# Mutational analysis of a minibinder designed against YgiN

The target is the quinol monooxygenase YgiN from Motilibacter peucedani, or possibly one domain of it: MRFSLVSDAAAAEFDDLLSAALPGVEADEPGTLVYLVHRVADPLERVVTAVYADAAAHETHNARPGMAALLARLPELTSSVLVEEHSSVTGFAHLPAKELV

The starting design is a helical minibinder of 84 residues: NPYPEILRLIRQSLRAMARAAVRQLEQSSDPEERAEYRDELREVLRTVKDYLEEFKDRLPDDDPQKQRMKELLKEVEELLAAIQ

This is the structural model for those sequences.
């Protein structure tokens, strides 16, 4: 997903919302294999990369009690949201640490 | 205009949460666990309602997204009524 935030304050709130939610995702959702929030060159943009083990894992993530409330805040914070869904064909990940460099 | 994608994602999450709630409330044998889960769901749904109403009220009356927001708010109210 790609998010365009309306202001520096909106971007800060977006980051705070995800920082509050992601520890629970990491602890409770082993089927959410990857969830990364990227800064890009534009300080008012964020890219989120998520990888789910299967459709059931994606459903479990969408069903988190706080997810709908987080999403319901976004109309006030964003001017653009792009969602692209991709199917994996080939690749690998080396994830020996909880933080990538 | 981010509203069609965001509204779709919200509806998808609400429906996923509703399906999970049916399964958990049917499978839990502990009344206190069920009550705590219902209270959590109510708090989430009230938060969703408050955010969507605030945003809806700032949309022009002729914006087609305002009607879509009203329909989504109706779904939130139906869920709140269903979980008491």
């Amino acid at each position: 997903m790609r998010f365009s935030l309306v202001s520096d304050a909106a971007a800060a709130e977006f980051d705070d919302l995800l920082s509050a939610a992601l520890p629970g995702v990491e602890a409770d959702e082993p089927g959410t294999l990857v969830y990364l929030v990227h800064r890009v060159a534009d300080p008012l943009e964020r890219v989120v990369t998520a990888v789910y083990a299967d459709a059931a894992a994606h459903e479990t993530h969408n069903a988190r009690p706080g997810m709908a409330a987080l999403l319901a805040r976004l109309p006030e914070l964003t001017s653009s949201v792009l969602v692209e869904e991709h199917s994996s064909v080939t690749g690998f990940a080396h994830l020996p640490a909880k933080e990538l460099v | 205009n981010p509203y069609p994608e965001i509204l779709r994602l919200i509806r998808q999450s609400l429906r996923a949460m509703a399906r999970a709630a049916v399964r958990q409330l049917e499978q839990s044998s502990d009344p206190e666990e069920r009550a705590e889960y219902r209270d959590e769901l109510r708090e989430v749904l009230r938060t969703v309602k408050d955010y969507l109403e605030e945003f809806k009220d700032r949309l022009p009356d002729d914006d087609p997204q305002k009607q879509r927001m009203k329909e989504l708010l109706k779904e939130v109210e139906e869920l709140l009524a269903a979980i008491q």

The site centres on the target's largely helical stretch from E59 to E76, where A63, P65, A68, A69, L71, A72, L74 and P75 form a nonpolar surface. Strand residues S79 to V81 and loop residue V83 adjoin it. The binder covers this surface with helices 1 and 2, and its R19 and R58 form salt bridges with target E59 and E76, respectively. Every structure and effect reported here is computed, not measured. Each step mutates the current lead, initially the starting design, and is judged against it.

(1) In silico, the P2V, E5S, E40Y, Y51W variant's affinity falls far below that of the current lead. All four binder positions touch the target in the lead: P2 at S79 and S80, E5 at V83, E40 at P65, and Y51 at A72 and R73. The variant cannot be placed reliably, so the contacts do not identify a cause.

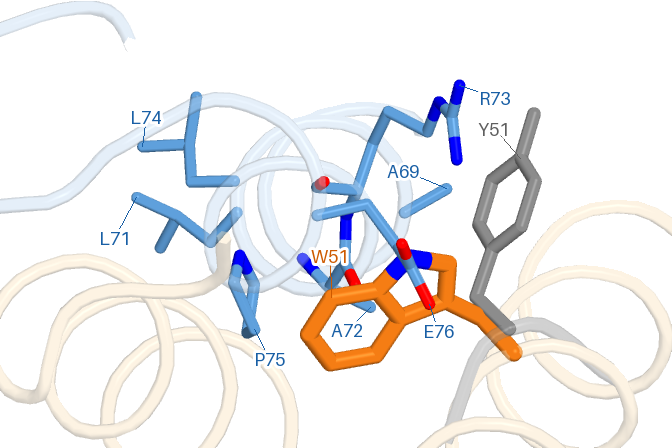
Y51W beside target A72 and R73, overlaid on the earlier design's pose, with the old side chain gray, the new one orange and target residues blue. Throughout, dashed lines are the polar contacts of just the one model drawn; only those that persist from model to model count as bonds in the text.

(2) Carrying R8E, R19I, V48I and F55I, the binder is predicted to bind far less readily. No dependable pose emerges. Isoleucine at 19 cannot keep the salt bridge to target E59, and at 48 it adds bulk against target A68, A69 and A72. Either could contribute, as could losing the F55 ring from target P75 and E76.

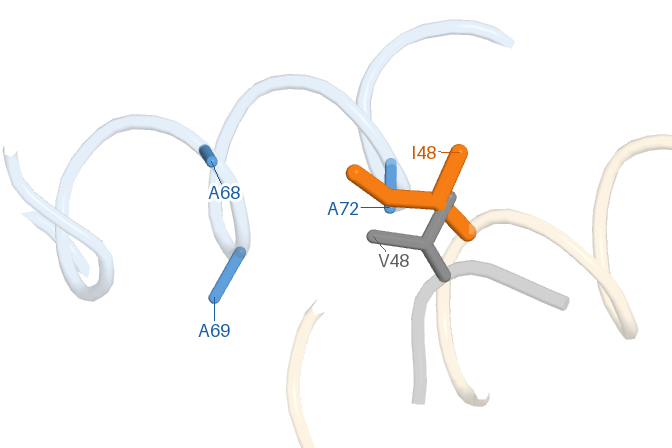
V48I with target A68, A69 and A72.

(3) Once M17Q and Y51E are introduced, modelled binding is much looser. In helix 1, Q17 keeps target A63 but loses P65; in helix 2, E51 keeps target A72 but loses R73. Binder E40, T47 and V48 also shed contacts, suggesting that helix 2 sits less closely, although the two mutations cannot be separated here.

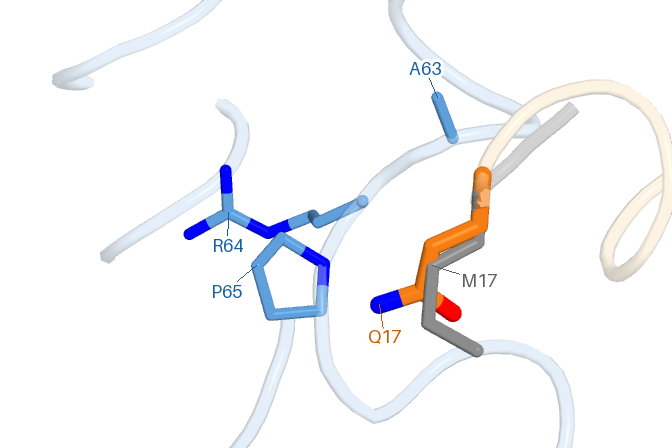
M17Q with target A63, R64 and P65.

(4) The P2Y, E5I, V44F, F55N variant shows a large decline in computed affinity. Its position on the target is unresolved. Aromatic rings replace compact residues facing target S79, S80 and P65, while the ring over target P75 is removed, so both crowding and lost packing are plausible.

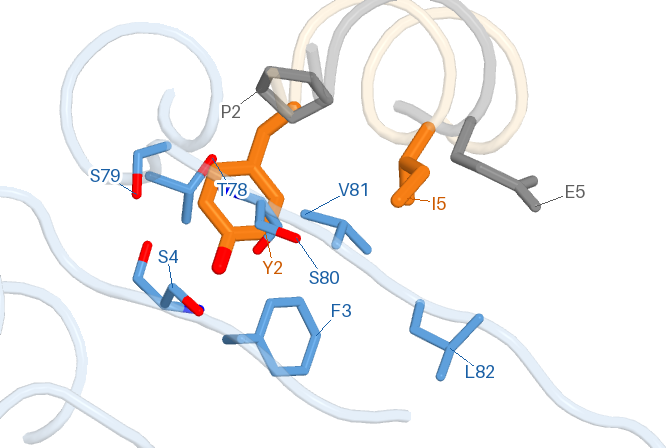
P2Y and E5I near target S79, S80 and V81, overlaid on the earlier design's pose.

(5) With E36R, V44G, R46E and R58K, the binder is expected to bind more readily, and this variant becomes the current lead. Binder positions 36 and 46 make no stable target contact before or after. G44 only grazes target P65, where valine packed, and K58 keeps the salt bridge to target E76 while also packing against it. Removing the valine may let the helices settle differently: binder L9, M17 and Y51 gain target V83, A68 and A69, respectively, while S13 and L14 release A68. No single mutation can be credited.

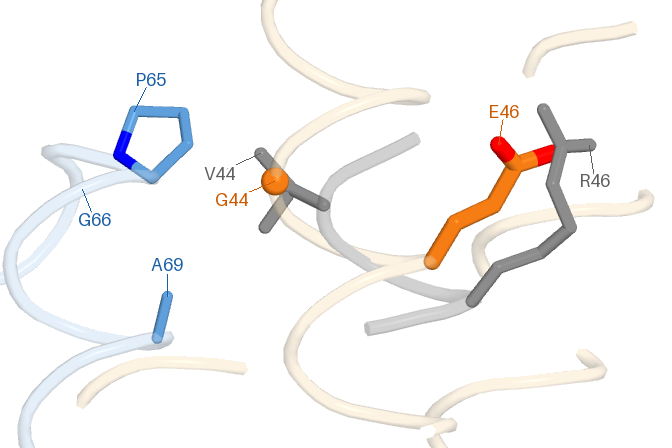
V44G and R46E with target P65, G66 and A69.

(6) When M17Q, A20K and Y51E are added, predicted binding loosens. K20 packs against target A63, but Q17 merely brushes a patch that methionine covered, and E51 loses target A69. As in step 3, a polar amide appears to be a poor substitute for methionine over target P65, though it is not tested alone.

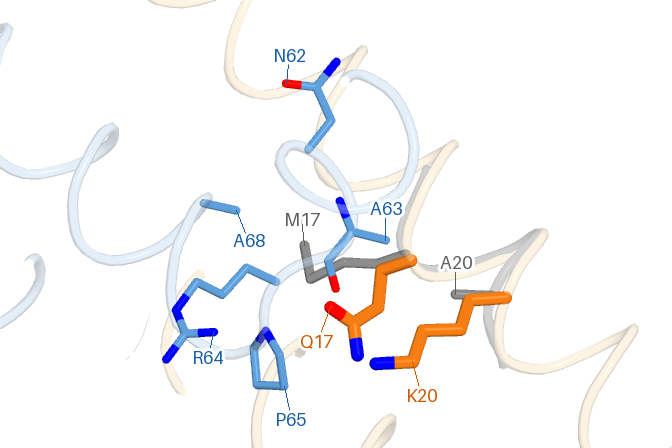
M17Q and A20K with target A63, P65 and A68.

(7) In silico, the A16N, L41V variant's affinity drops sharply. No reliable complex is obtained. Binder A16 lies against target N62 and A63, whereas L41 hardly reaches target P65. Asparagine may be too large for the former position, and both replacements are less favourable in a helix.

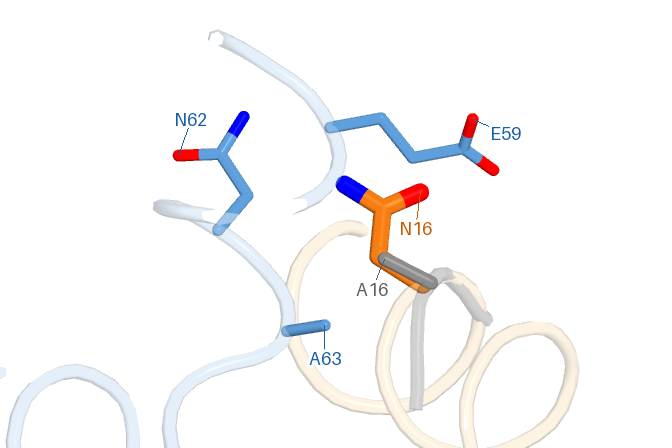
A16N with target E59, N62 and A63.

(8) Bearing Y51E, F55Q and L79M, the binder is predicted to bind about as before, and the current lead stands. Q55 retains the packing on target P75 and E76 and adds a hydrogen bond to the backbone of target A72, which phenylalanine's side chain cannot make. E51 keeps only target A72, and binder M17 loses target P65. Binder position 79, in helix 3, has no lasting target contact with either residue.

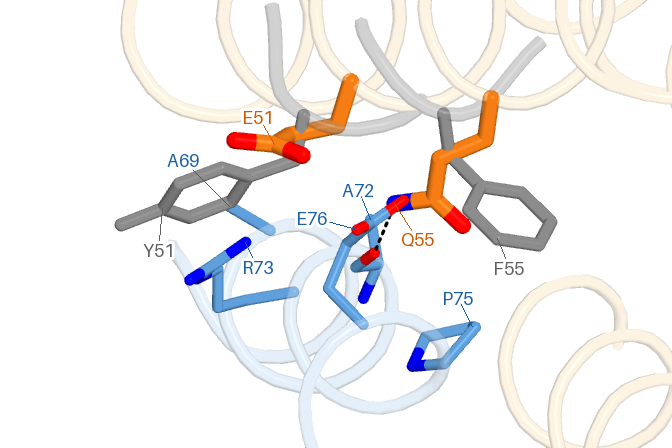
F55Q and Y51E with target A72, R73, P75 and E76.

(9) Once S13L and E54R are made, modelled binding is far weaker. The variant has no trustworthy pose. E54R should relieve a like-charge approach to target E76, but S13L removes the hydroxyl that bonds to the backbone of target N62 and adds bulk mid-interface. S13L is therefore the likelier cause, by inference only.

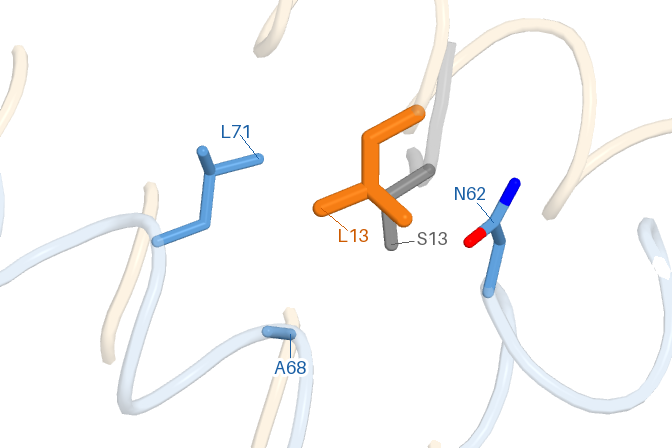
S13L with target N62, A68 and L71.

(10) Computed affinity for the P2S, L9N, V48I variant is far below the current lead's. Its binding geometry is undetermined. Asparagine at 9 puts a polar group where leucine covered target L71 and V83, and serine at 2 removes the proline ring from the target's strand. V48I recurs from step 2, again with other mutations.

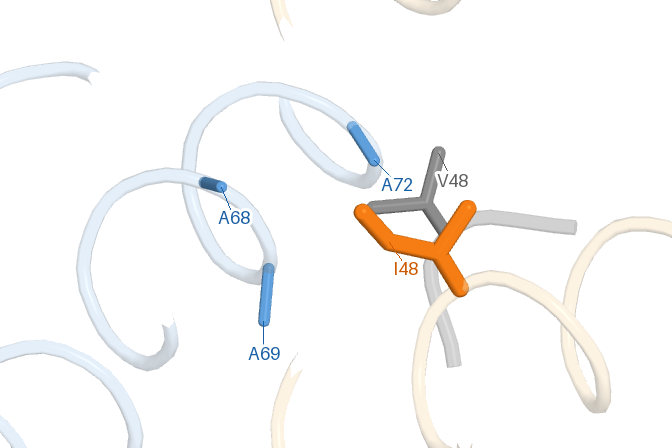
V48I facing target A68, A69 and A72.

(11) With only Y51E and F55Q, the binder is expected to bind more readily, and both pass into the current lead. Q55 again hydrogen-bonds to the backbone of target A72. E51 now packs on target A72 and R73, where a negative charge plausibly suits the arginine, although no salt bridge is seen. Binder L41 also gains target P65. Step 8 differs only by L79M, which thus appears to offset the benefit, perhaps indirectly through the binder's fold.

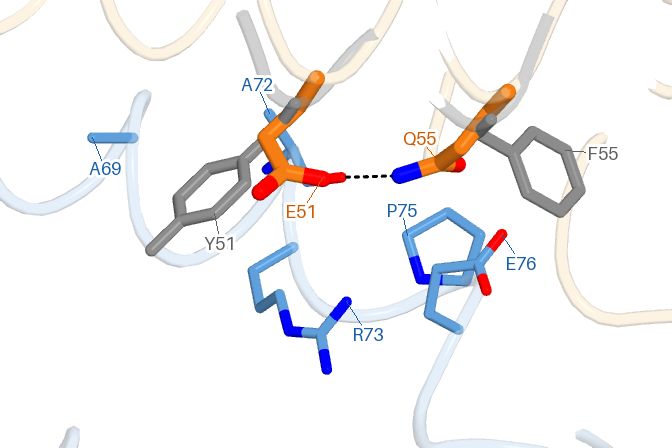
F55Q and Y51E beside target A72, R73, P75 and E76.

(12) After A20K, V22A and E43D are introduced, predicted binding tightens, and the variant becomes the current lead. K20 packs on target A63, which alanine scarcely reached, while binder positions 22 and 43 remain without stable contacts. Binder Y37 newly hydrogen-bonds to the backbone of target A63 and packs on P65. The gain may come from fuller coverage of this end of the site, but A20K is not isolated and also appears in the weaker variant of step 6.

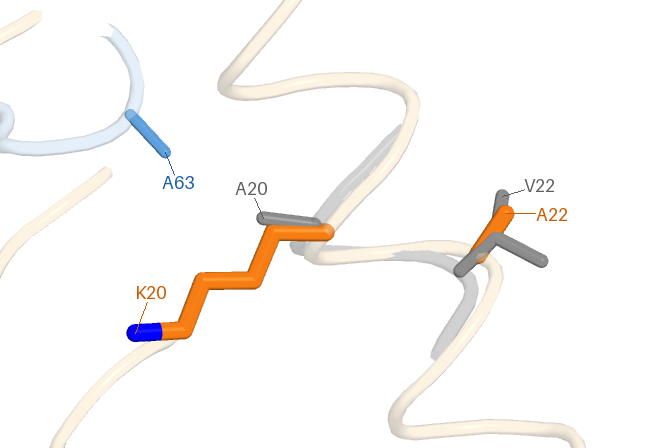
A20K and V22A with target A63.

(13) In silico, the I6M, E40Y variant's affinity declines steeply. M6 reaches target L71 and A72 and keeps L74 and P75, but gives up V81. Y40 packs on target P65, while binder Y37 loses both its P65 contact and its hydrogen bond. The new tyrosine may displace the existing one, so added contacts need not mean a better fit.

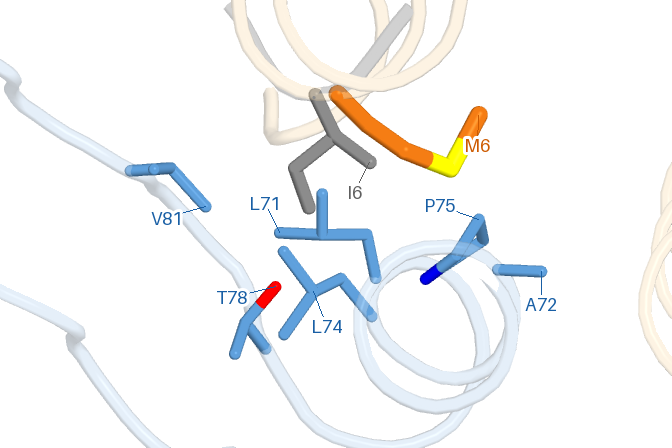
I6M with target L71, A72, L74, P75 and V81.

(14) Carrying E51F, Q55F and K58R, the binder is predicted to bind less readily. R58 preserves the salt bridge to target E76. However, F55 loses the hydrogen bond to target A72, F51 trades target R73 for P75, and binder I10 and V48 both leave A72. The polar pair seems to fit this edge better than two aromatic rings.

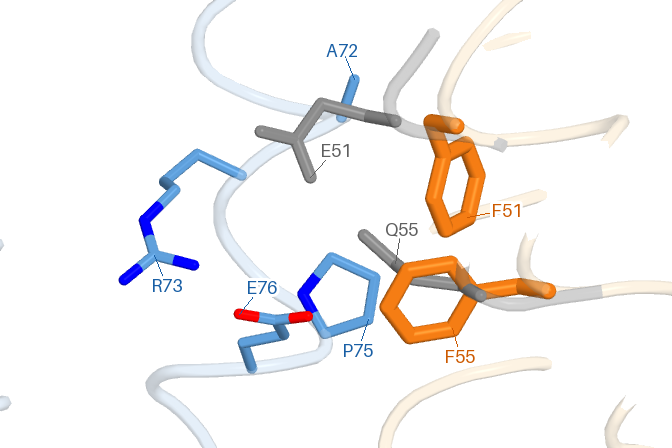
Q55F and E51F with target A72, R73, P75 and E76.

(15) Once E40V, V48K and Q55Y are in place, modelled binding is much looser. No pose can be assigned with confidence. Lysine at 48 would put a long, charged side chain against target A68 and A72, probably a costly burial, and tyrosine at 55 removes the amide that bonds to target A72.

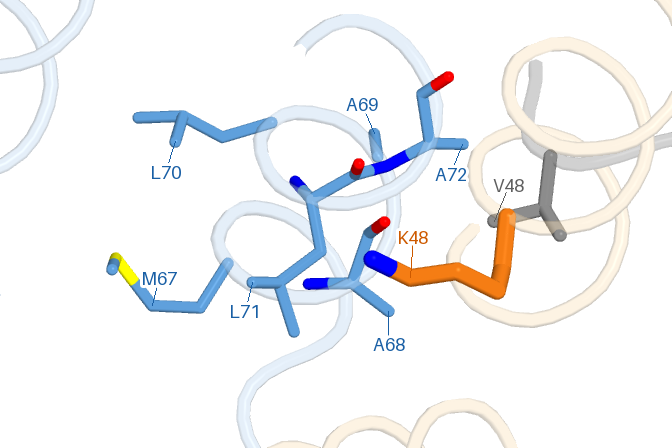
V48K near target A68 and A72, overlaid on the earlier design's pose.

(16) The P2H, E51F, Q55F variant's computed affinity is far lower than the current lead's. H2 forms hydrogen bonds with target T78 and S79 but leaves P75, and binder N1 loses its backbone hydrogen bond to target S79. The phenylalanines again give up target R73 and the bond to A72. The larger decline than in step 14 suggests that histidine does not compensate, although position 58 also differs.

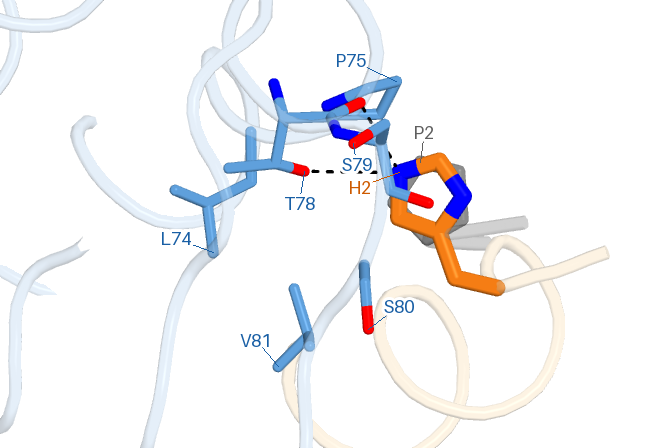
P2H with target P75, T78, S79 and S80.

(17) With A16I, E40Q, V48K and Q55N, the binder is expected to bind far less readily. The complex is again too uncertain to interpret. Isoleucine may crowd target N62 and A63, lysine again faces target A68 and A72, and asparagine may be too short to reach the target A72 backbone.

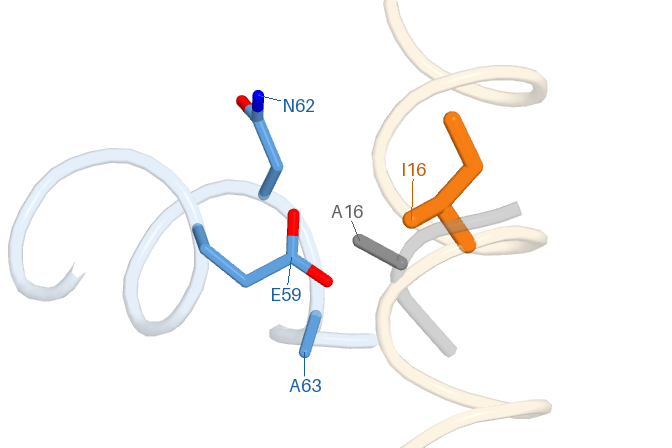
A16I near target E59, N62 and A63, overlaid on the earlier design's pose.

The best design is that of step 12, combining A20K, V22A, E36R, E43D, V44G, R46E, Y51E, F55Q and R58K. Its interface is modelled with confidence, and its predicted binding is far better than that of the starting design. Its sequence is: NPYPEILRLIRQSLRAMARKAARQLEQSSDPEERARYRDELRDGLETVKDELEEQKDKLPDDDPQKQRMKELLKEVEELLAAIQ

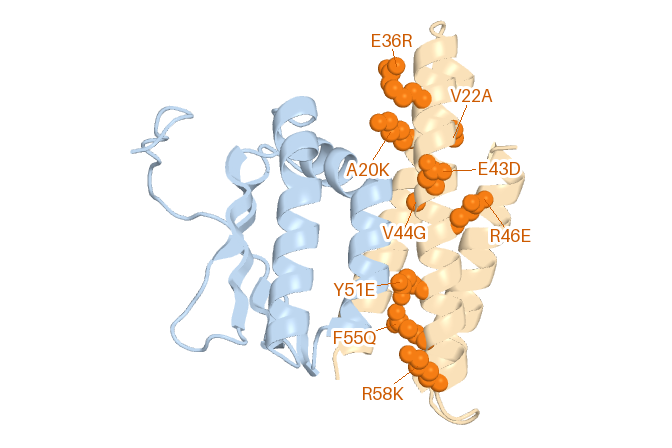
The final complex, with the target pale blue, the binder pale orange and side chains that differ from the start shown as orange spheres.

The predictions favour a closely fitted nonpolar centre with polar contacts around it. Binder I6, L9, I10 and V48 together cover target A68, L71, A72, L74, P75 and V81, while M17, Y37 and L41 cover target P65. Small residues appear to suit binder positions 13 and 16, with serine bonding to the backbone of target N62, and proline suits position 2 beside the target's strand. At the edges, the models favour binder Q55 bonded to the target A72 backbone, E51 beside target R73, K20 and Y37 at target A63, and positive charges at 19 and 58 opposite target E59 and E76.

They disfavour added bulk at binder positions 13, 16 and 48, polar replacements at 9 and 17, tyrosine at 40, and paired aromatic rings at 51 and 55. Because every step changes several residues, these preferences rest on combinations and remain inferences for any single position.